Mutating a nanobody against a MORN repeat variant

The target is a MORN repeat variant from Gammaproteobacteria.

Target sequence: MRAILFWLVLLGCSSTVHGADYLRDKSEVRSLLEGQILQGTYLRTGSAYTLEFAEDGTLRNSSGAEGRWWVNDQGQYCREWLSGRLKGNKACLDLMAEDDGGIAIYSRGKRVAEGLLTGSR

Starting nanobody, numbered sequentially along the chain: QVQLQESGGGLVQAGGSLRLSCAASGSISGIAFMGWYRQAPGKQRELVAAINDNGGTLYANSVKGRFTISRDNAANTVYLQMNSLKPEDTAVYYCNVILQPSPYSWDIYWGQGTQVTVSS

Folding the sequences together gives this model.
């Protein structure tokens, strides 16, 4: 008589493997930001900020600077400042959506800002 | 136009509590955001806490676990419960309200500010 030992392999998966991913869909990110105001904090300084994402691609900040915003094919939020202290500065930034309108902004893998979207969902 | 009525500021000893209130009235339709900002002398204005129309909240790291924001939508009123107050919390606190009166416009309103002073 051959005894067959069945080892039950418990696939106890830690969900940490599916943790924090950036938004990657261009149309999803555009839809999230378009016509919205993002209010929050720069993490380095603790200073408040406001970003107004106009549907026409105009960007405004809390200092009254104006720029342009768009979403690239990688799903990054891109902007170029056309006035203010950062005139001529251009960057593309990764976004992570958080619960109930929370947004985290990452630059080159570093969390640099947090905010709350003001539009309804 | 929108009027903001702030209350609840004052002088309190460290470790104490205060509750701020801000009631919005007037031509209010679709309050999308209510929040509290603060500015200490010689410092930049910082976001303290915010709540959107979906119940989403954001807190400054310096106040997490000590401050709680809430809103009463029927009264168009936002509250900030401030517990375990520290001298570093001393500032003028500003109510902030954002309306979306149409799909293509945002109106932003600020209160006059209320002083919070935390003595050691």
């Amino acid at each position: 008589m051959r005894a067959i030992l069945f080892w039950l392999v418990l696939l106890g998966c830690s969900s940490t493997v599916h943790g924090a991913d950036y938004l990657r869909d261009k149309s999803e990110v555009r839809s999230l930001l378009e016509g919205q105001i993002l209010q929050g904090t720069y993490l380095r300084t603790g200073s408040a900020y406001t970003l107004e994402f106009a549907e026409d691609g105009t960007l405004r900040n809390s200092s009254g600077a104006e720029g342009r915003w768009w979403v690239n094919d990688q799903g990054q939020y891109c902007r170029e400042w056309l006035s203010g202290r950062l005139k001529g500065n251009k960057a593309c930034l990764d976004l992570m959506a958080e619960d109930d309108g929370g947004i985290a902004i990452y630059s080159r893998g570093k969390r640099v800002a947090e905010g709350l979207l003001t539009g309804s969902r | 136009q929108v009027q903001l009525q702030e209350s609840g500021g004052g002088l309190v000893q460290a470790g104490g509590s205060l509750r701020l209130s801000c009631a919005a009235s007037g031509s209010i339709s679709g309050i999308a955001f209510m929040g509290w900002y603060r500015q200490a002398p010689g410092k930049q204005r910082e976001l303290v806490a915010a709540i959107n129309d979906n119940g989403g909240t954001l807190y400054a790291n310096s106040v997490k676990g000590r401050f709680t924001i809430s809103r009463d939508n029927a009264a168009n009123t936002v509250y900030l419960q401030m517990n375990s107050l520290k001298p570093e919390d001393t500032a003028v606190y500003y109510c902030n309200v954002i309306l979306q009166p149409s799909p293509y416009s945002w109106d932003i309103y600020w209160g006059q500010g209320t002083q919070v002073t935390v003595s050691s």

Every structure and every effect on binding described here is a computed prediction, not a measurement.

Mutant 1. Binding with N to I at position 52, N to Y at position 96 and W to S at position 106 is predicted to worsen sharply. In the starting binder, N52 of CDR2 rests against target L116 and hydrogen-bonds to the backbone of target L117. In CDR3, N96 grazes target Q39 and W106 lies against target I37. The mutant cannot be placed reliably, so the damage cannot be apportioned, and the starting design remains the incumbent.

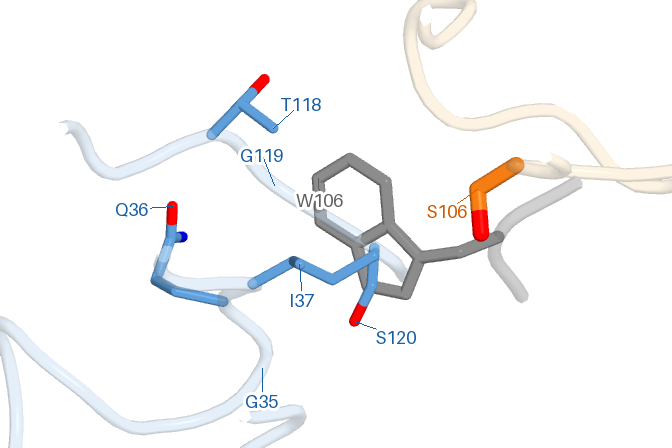
W to S at binder position 106 near target G35, Q36 and I37, with the old side chain gray, the new one orange and target residues blue. Dashes in these pictures mark polar contacts in a single prediction; only those that persist from model to model count as bonds in the text.

Mutant 2. With G to N at position 56, the binder is expected to bind less tightly. The glycine, in CDR2, only brushes target D100 and L116. Asparagine adds a hydrogen bond to the backbone of target D100, but binder N52 loses its packing against target L116. A side chain here probably unsettles the loop, costing more than the new bond returns.

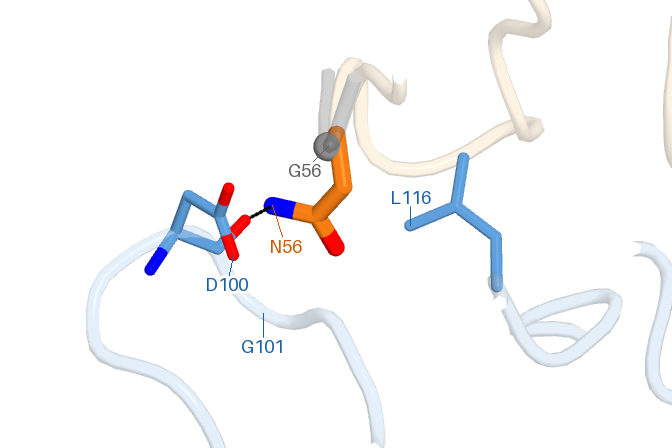
G to N at binder position 56, beside target D100, G101 and L116.

Mutant 3. Applied to the incumbent, D to T at position 53 and L to I at position 58 strongly disfavor predicted binding. Binder D53 sits at the fringe of target G119 and S120, whereas L58 lies along the target strand at E114, G115 and L116. Isoleucine branches closer to the backbone and may fit that surface poorly, but with two mutations and no trustworthy pose, this is conjecture.

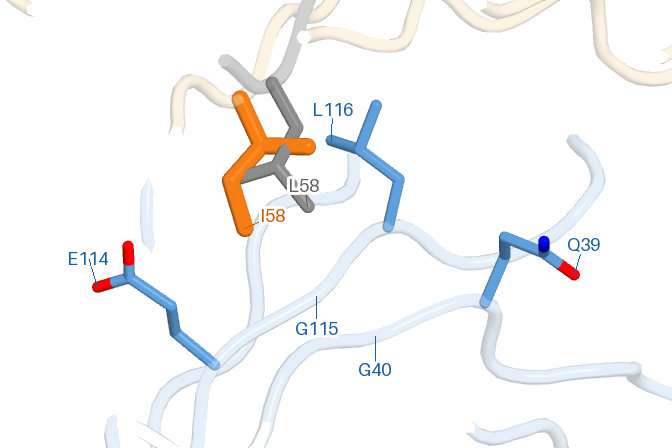
L to I at binder position 58, with target E114, G115 and L116.

Mutant 4. If A to V at position 50 is introduced, the computed verdict for binding is improvement. The alanine, in CDR2, scarcely reaches target L116, while valine packs against it, its extra methyl groups presumably filling a hydrophobic gap. Elsewhere, binder W106 picks up target Q36. This mutant becomes the incumbent.

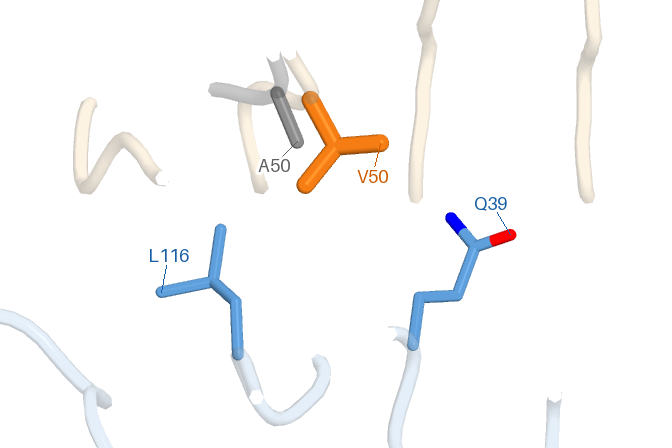
A to V at binder position 50, beside target Q39 and L116.

Mutant 5. Modelled binding with F to S at position 33, N to Y at position 52 and W to Y at position 106 worsens. F33 in CDR1 covers target Q39 and L116 through T118, whereas serine finds no lasting partner. Binder Y52 meets target L32 and L117 but gives up the asparagine's hydrogen bonds to the target backbone at D100 and L117. Binder residue 106 leaves target G35, Q36, I37 and E52 for Q39 and L116. The whole nanobody docks differently, so no single mutation can be blamed.

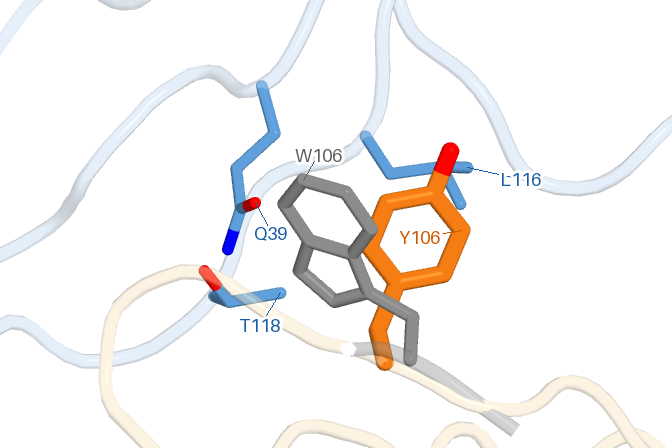
W to Y at binder position 106, with the old binder laid onto the new pose near target Q39, L116 and T118.

Mutant 6. With T to E at position 57, W to Y at position 106 and I to D at position 108, the binder is expected to bind far less tightly. Binder positions 57 and 108 are marginal both before and after. Y106 trades the tryptophan's patch around target I37 for target T50, and the pose shifts. Binder P101 reaches target I37, but N52 loses its bond to target D100 and Y104 leaves target E55. The added carboxylates may also be unwelcome near target D100 and E52.

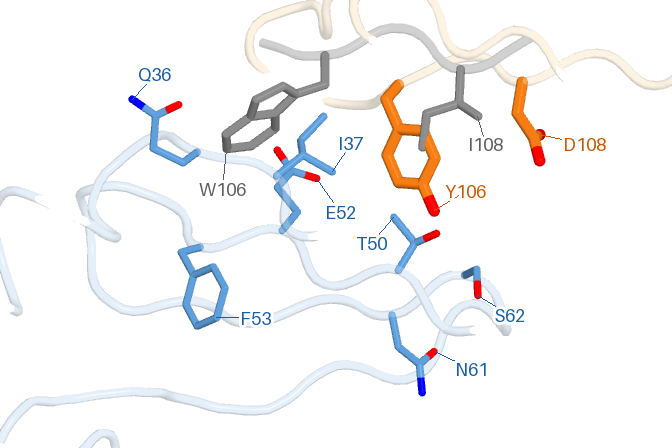
W to Y at binder position 106 and I to D at 108, near target I37, T50 and E52.

Mutant 7. Applied to the incumbent, N to L at position 96 heavily disfavors predicted binding. Binder N96 only skims target Q39, yet the mutant has no dependable pose, and so light a contact does not explain the loss. Leucine is similar in size, which suggests that the polar amide matters, either for facing the glutamine or for shaping the base of CDR3.

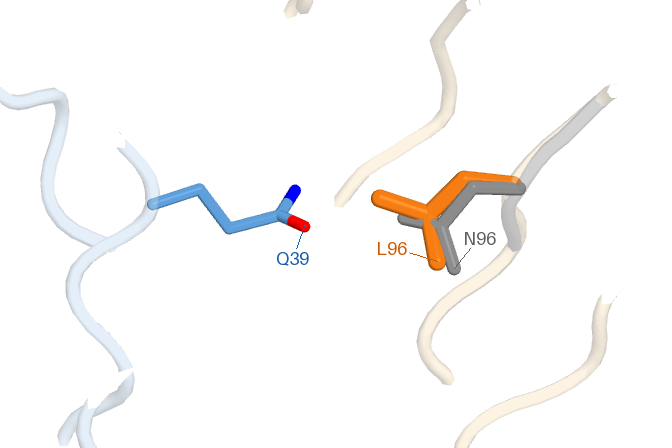
N to L at binder position 96, laid onto the earlier pose beside target Q39.

Mutant 8. If D to F at position 53, P to N at position 103 and I to V at position 108 are introduced, the prediction is essentially no change in binding. Binder D53 hydrogen-bonds to target G119 and S120, while phenylalanine merely grazes target T118 and R121. The other two positions lose faint contacts, and CDR3 sheds some packing against target Q36, Q39 and E55. The aspartate's bonds seem dispensable, perhaps because water competes well near the target's chain end. The incumbent stays.

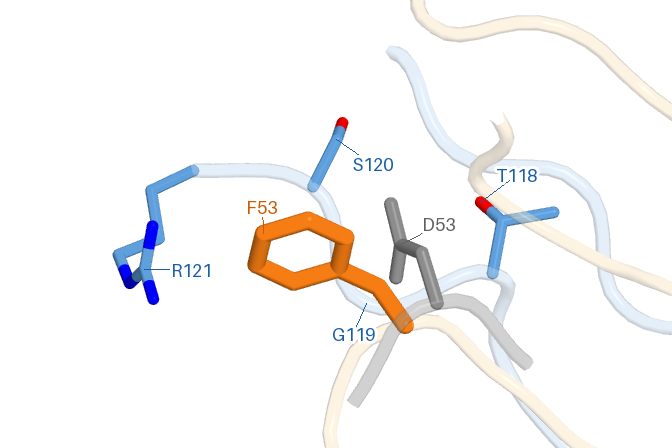
D to F at binder position 53, beside target T118 through R121.

Mutant 9. Binding with G to L at position 56, P to V at position 103 and I to V at position 108 is predicted to weaken. Binder L56 reaches target G101, and neither valine holds a contact. Binder N52 loses its hold on target D100 and L116, and I98 comes off target Q39. The echo of mutant 2 suggests that a side chain at 56 again disturbs N52.

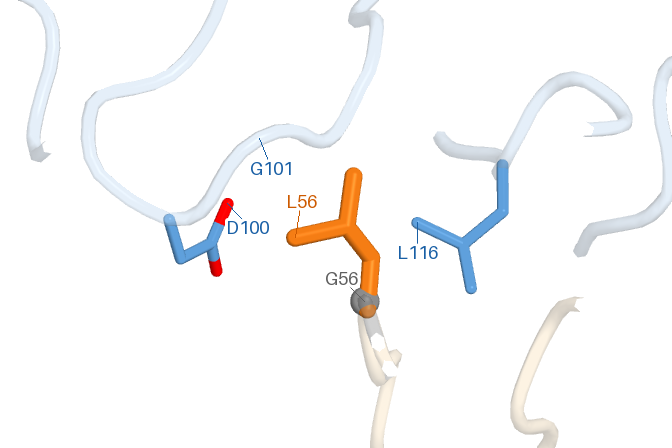
G to L at binder position 56, with target D100, G101 and L116.

Mutant 10. With A to L at position 32 and L to Q at position 58, the binder is expected to hold less tightly. L32 in CDR1 firms up a light contact with target T118. Binder Q58 hydrogen-bonds to the backbone of target G115 but lets go of L116. As the pose shifts, binder W106 gains contacts, while L47, N52 and Y104 lose theirs with target G40, D100 and E55, respectively. A polar bond may be a poor exchange for covering target L116.

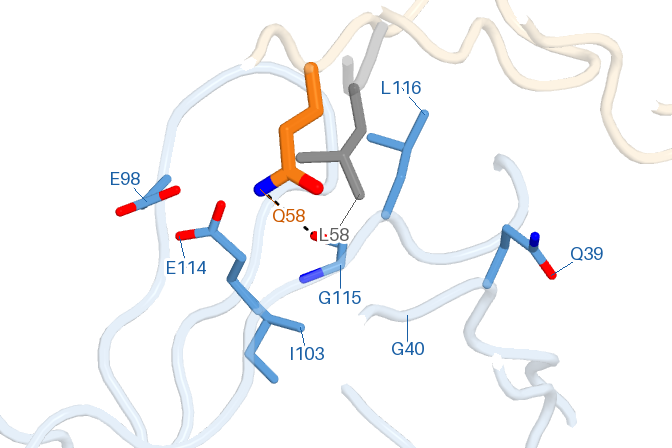
L to Q at binder position 58, near target G40, E114, G115 and L116.

Mutant 11. Applied to the incumbent, V to A at position 50 and L to A at position 58 greatly disfavor modelled binding. Both original side chains press against target L116, and binder L58 also spans target E114 and G115. No credible pose emerges, plausibly because trimming both strips much of the hydrophobic cover from that strand.

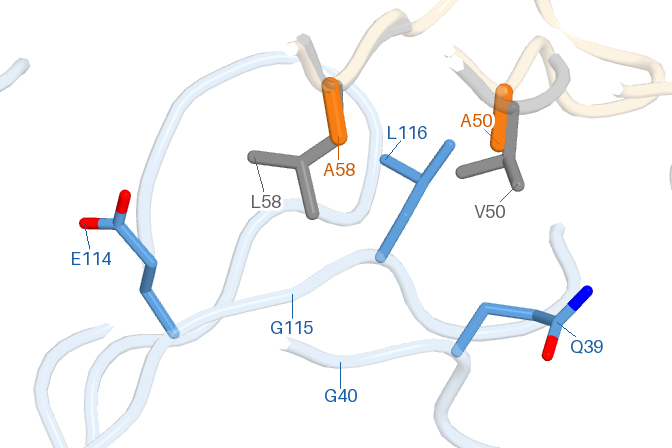
V to A at binder position 50 and L to A at 58, with target Q39 and E114 through L116.

Mutant 12. If L to F at position 58, N to D at position 96 and P to E at position 103 are introduced, the computed verdict is severe impairment. In the incumbent, L58 lies along target E114 through L116, while N96 and P103 brush target Q39 and G35. The mutant's placement is too uncertain to read. Two new negative charges facing a rather acidic site are suspects, but their effect cannot be separated here from that of the ring.

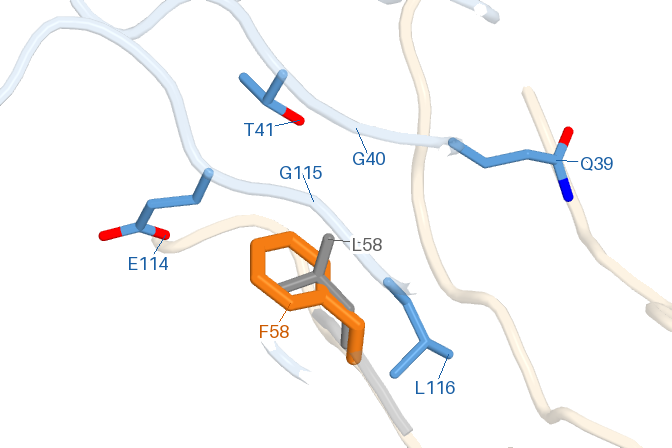
L to F at binder position 58, laid onto the earlier pose near target G40, T41 and E114 through L116.

Mutant 13. Predicted binding with I to P at position 51 falls steeply. Binder I51 hardly meets target L116, so lost contact is an unlikely cause, and the mutant has no reliable pose. Proline removes a backbone NH and restricts the chain, which probably distorts the segment presenting binder V50 and N52.

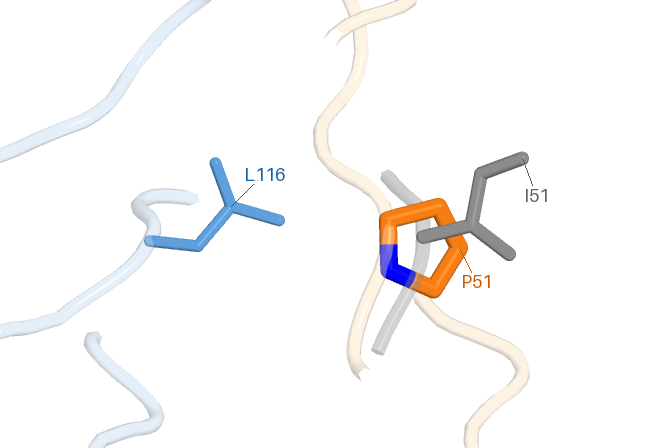
I to P at binder position 51, laid onto the earlier pose beside target L116.

Mutant 14. With L to G at position 58, the binder is expected to bind much less tightly. Of the leucine's packing along target E114, G115 and L116, only a faint touch on L116 survives. Binder N52 also loses its bond to target D100, and W106 slips off target Q36. This lone mutation argues that bulk at 58 supports the wider interface.

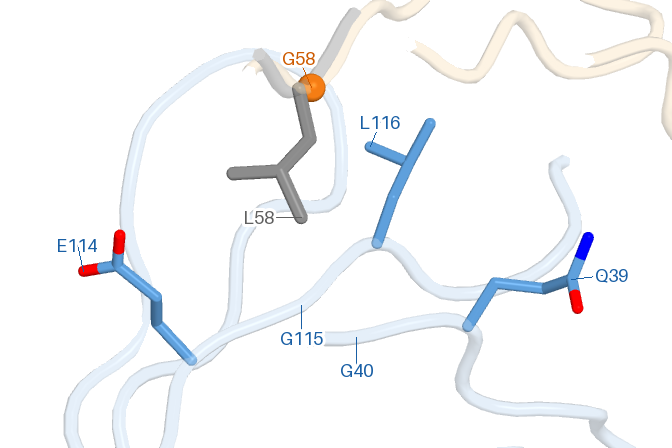
L to G at binder position 58, with target E114, G115 and L116.

Mutant 15. Applied to the incumbent, L to F at position 58 and I to Q at position 108 favor predicted binding. Binder F58 keeps the leucine's partners and extends to target G40 and T41; a flat ring should suit strands where glycines leave the backbone exposed. Binder Q108 only skims target Q39 and T50. Binder Q100 gains target I37 and W106 hydrogen-bonds to target E52, though contacts with target D100 and Q36 lapse. The ring is the likelier contributor, although it is not tested alone, and suspicion in mutant 12 now falls on the acidic mutations. Both mutations pass into the new incumbent.

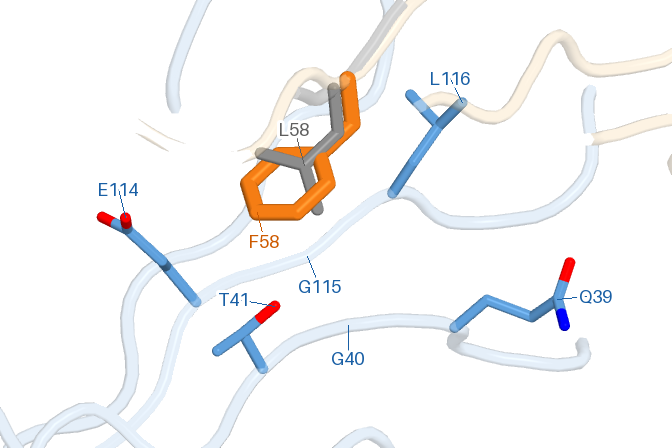
L to F at binder position 58, among target G40, T41, E114, G115 and L116.

Mutant 16. If F to G at position 33, S to L at position 105 and W to F at position 106 are introduced, the computed verdict is a large improvement. Binder G33 gives up broad packing and just grazes target T118, while position 105 has no stable contact before or after. Binder F106 loses the tryptophan's hydrogen bond to target E52 but nestles against G35, Q36, I37 and E52. Framework R45 now makes a backbone hydrogen bond with target A48, and binder V50 reaches target Q39. Binder Q100 exchanges target I37 for a bond to S120, and CDR2 loosens at target G119. Less bulk may let the nanobody seat more closely, though the credit cannot be divided. All three mutations are carried forward.

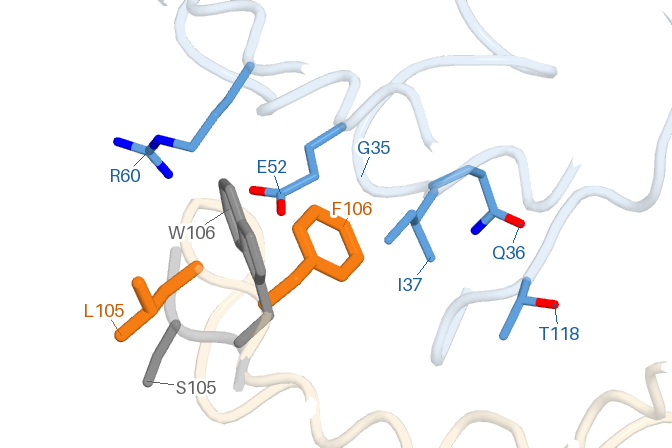
S to L at binder position 105 and W to F at 106, near target G35, Q36, I37 and E52.

Mutant 17. Binding with A to H at position 32 and G to Y at position 33 is predicted to worsen drastically. In the incumbent, A32 sits against target G119 and G33 lies just within reach of target T118. The mutant has no convincing pose. Earlier designs accommodate phenylalanine at 33, so any crowding may stem from the new seating, the tyrosine hydroxyl or the neighboring histidine.

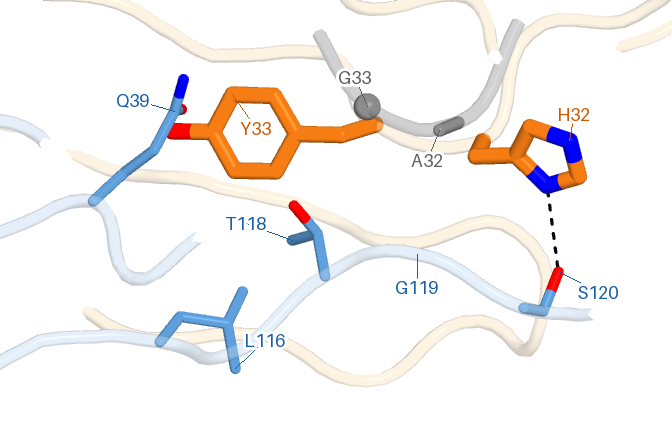
A to H at binder position 32 and G to Y at 33, near target Q39, T118 and G119.

Mutant 18. With A to V at position 32, N to P at position 52 and P to M at position 103, the binder is expected to bind less tightly. Binder V32 spreads over target T118 through S120, and M103 keeps the backbone bond to target E55 while adding G35. Binder P52 still contacts target L116 and T118 but loses the hydrogen bond to the L117 backbone. That loss, or proline's constraint on CDR2, probably outweighs the added packing, and the incumbent stands.

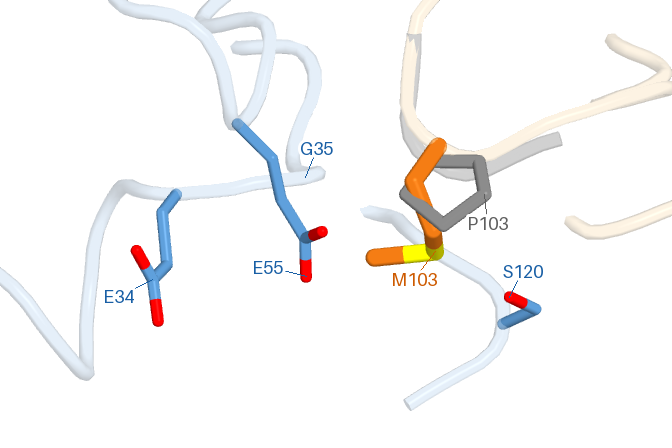
P to M at binder position 103, beside target E34, G35 and E55.

The best design overall is mutant 16, predicted to bind far better than the start. It carries G33, V50, F58, L105, F106 and Q108.

Final sequence: QVQLQESGGGLVQAGGSLRLSCAASGSISGIAGMGWYRQAPGKQRELVAVINDNGGTFYANSVKGRFTISRDNAANTVYLQMNSLKPEDTAVYYCNVILQPSPYLFDQYWGQGTQVTVSS

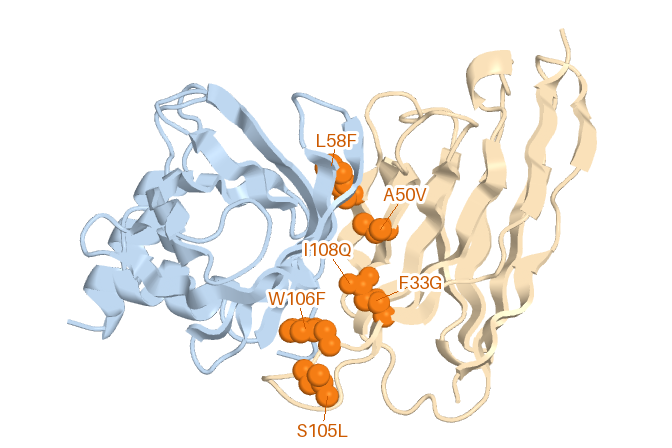
The final complex, with the target pale blue, the binder pale orange and side chains that differ from the start as orange spheres.

The predictions favor a binder that covers the target strands around L116, Q39 and I37 with well-fitted hydrophobic side chains. In CDR2, that means valine at 50 against target Q39 and L116, and a large nonpolar residue at 58, phenylalanine in the best designs, along target E114 through L116. In CDR3, I98 and an aromatic at 106, again phenylalanine in the best design, cover target I37. That design pairs them with small CDR1 residues at 32 and 33.

Around this core, the predictions favor keeping the polar anchors: binder N52 to the backbone of target L117, and binder Y37 and N96 to target Q39. At the edges, framework Q44 and R45 bond to target S47 and A48, while binder P103 and Y104 hold target E55. Binder position 53 appears more forgiving, and 105 and 108 make little contact.

The predictions argue against a side chain at binder position 56, proline at 51, leucine at 96 and cutting back 58. Less certainly, since these come only in combination, they disfavor replacing N52, other substitutes for N96, glutamine at 58, tyrosine at 106 and added negative charge. An extra contact at the rim seems worth little if it loosens the modelled grip on target L116 and L117.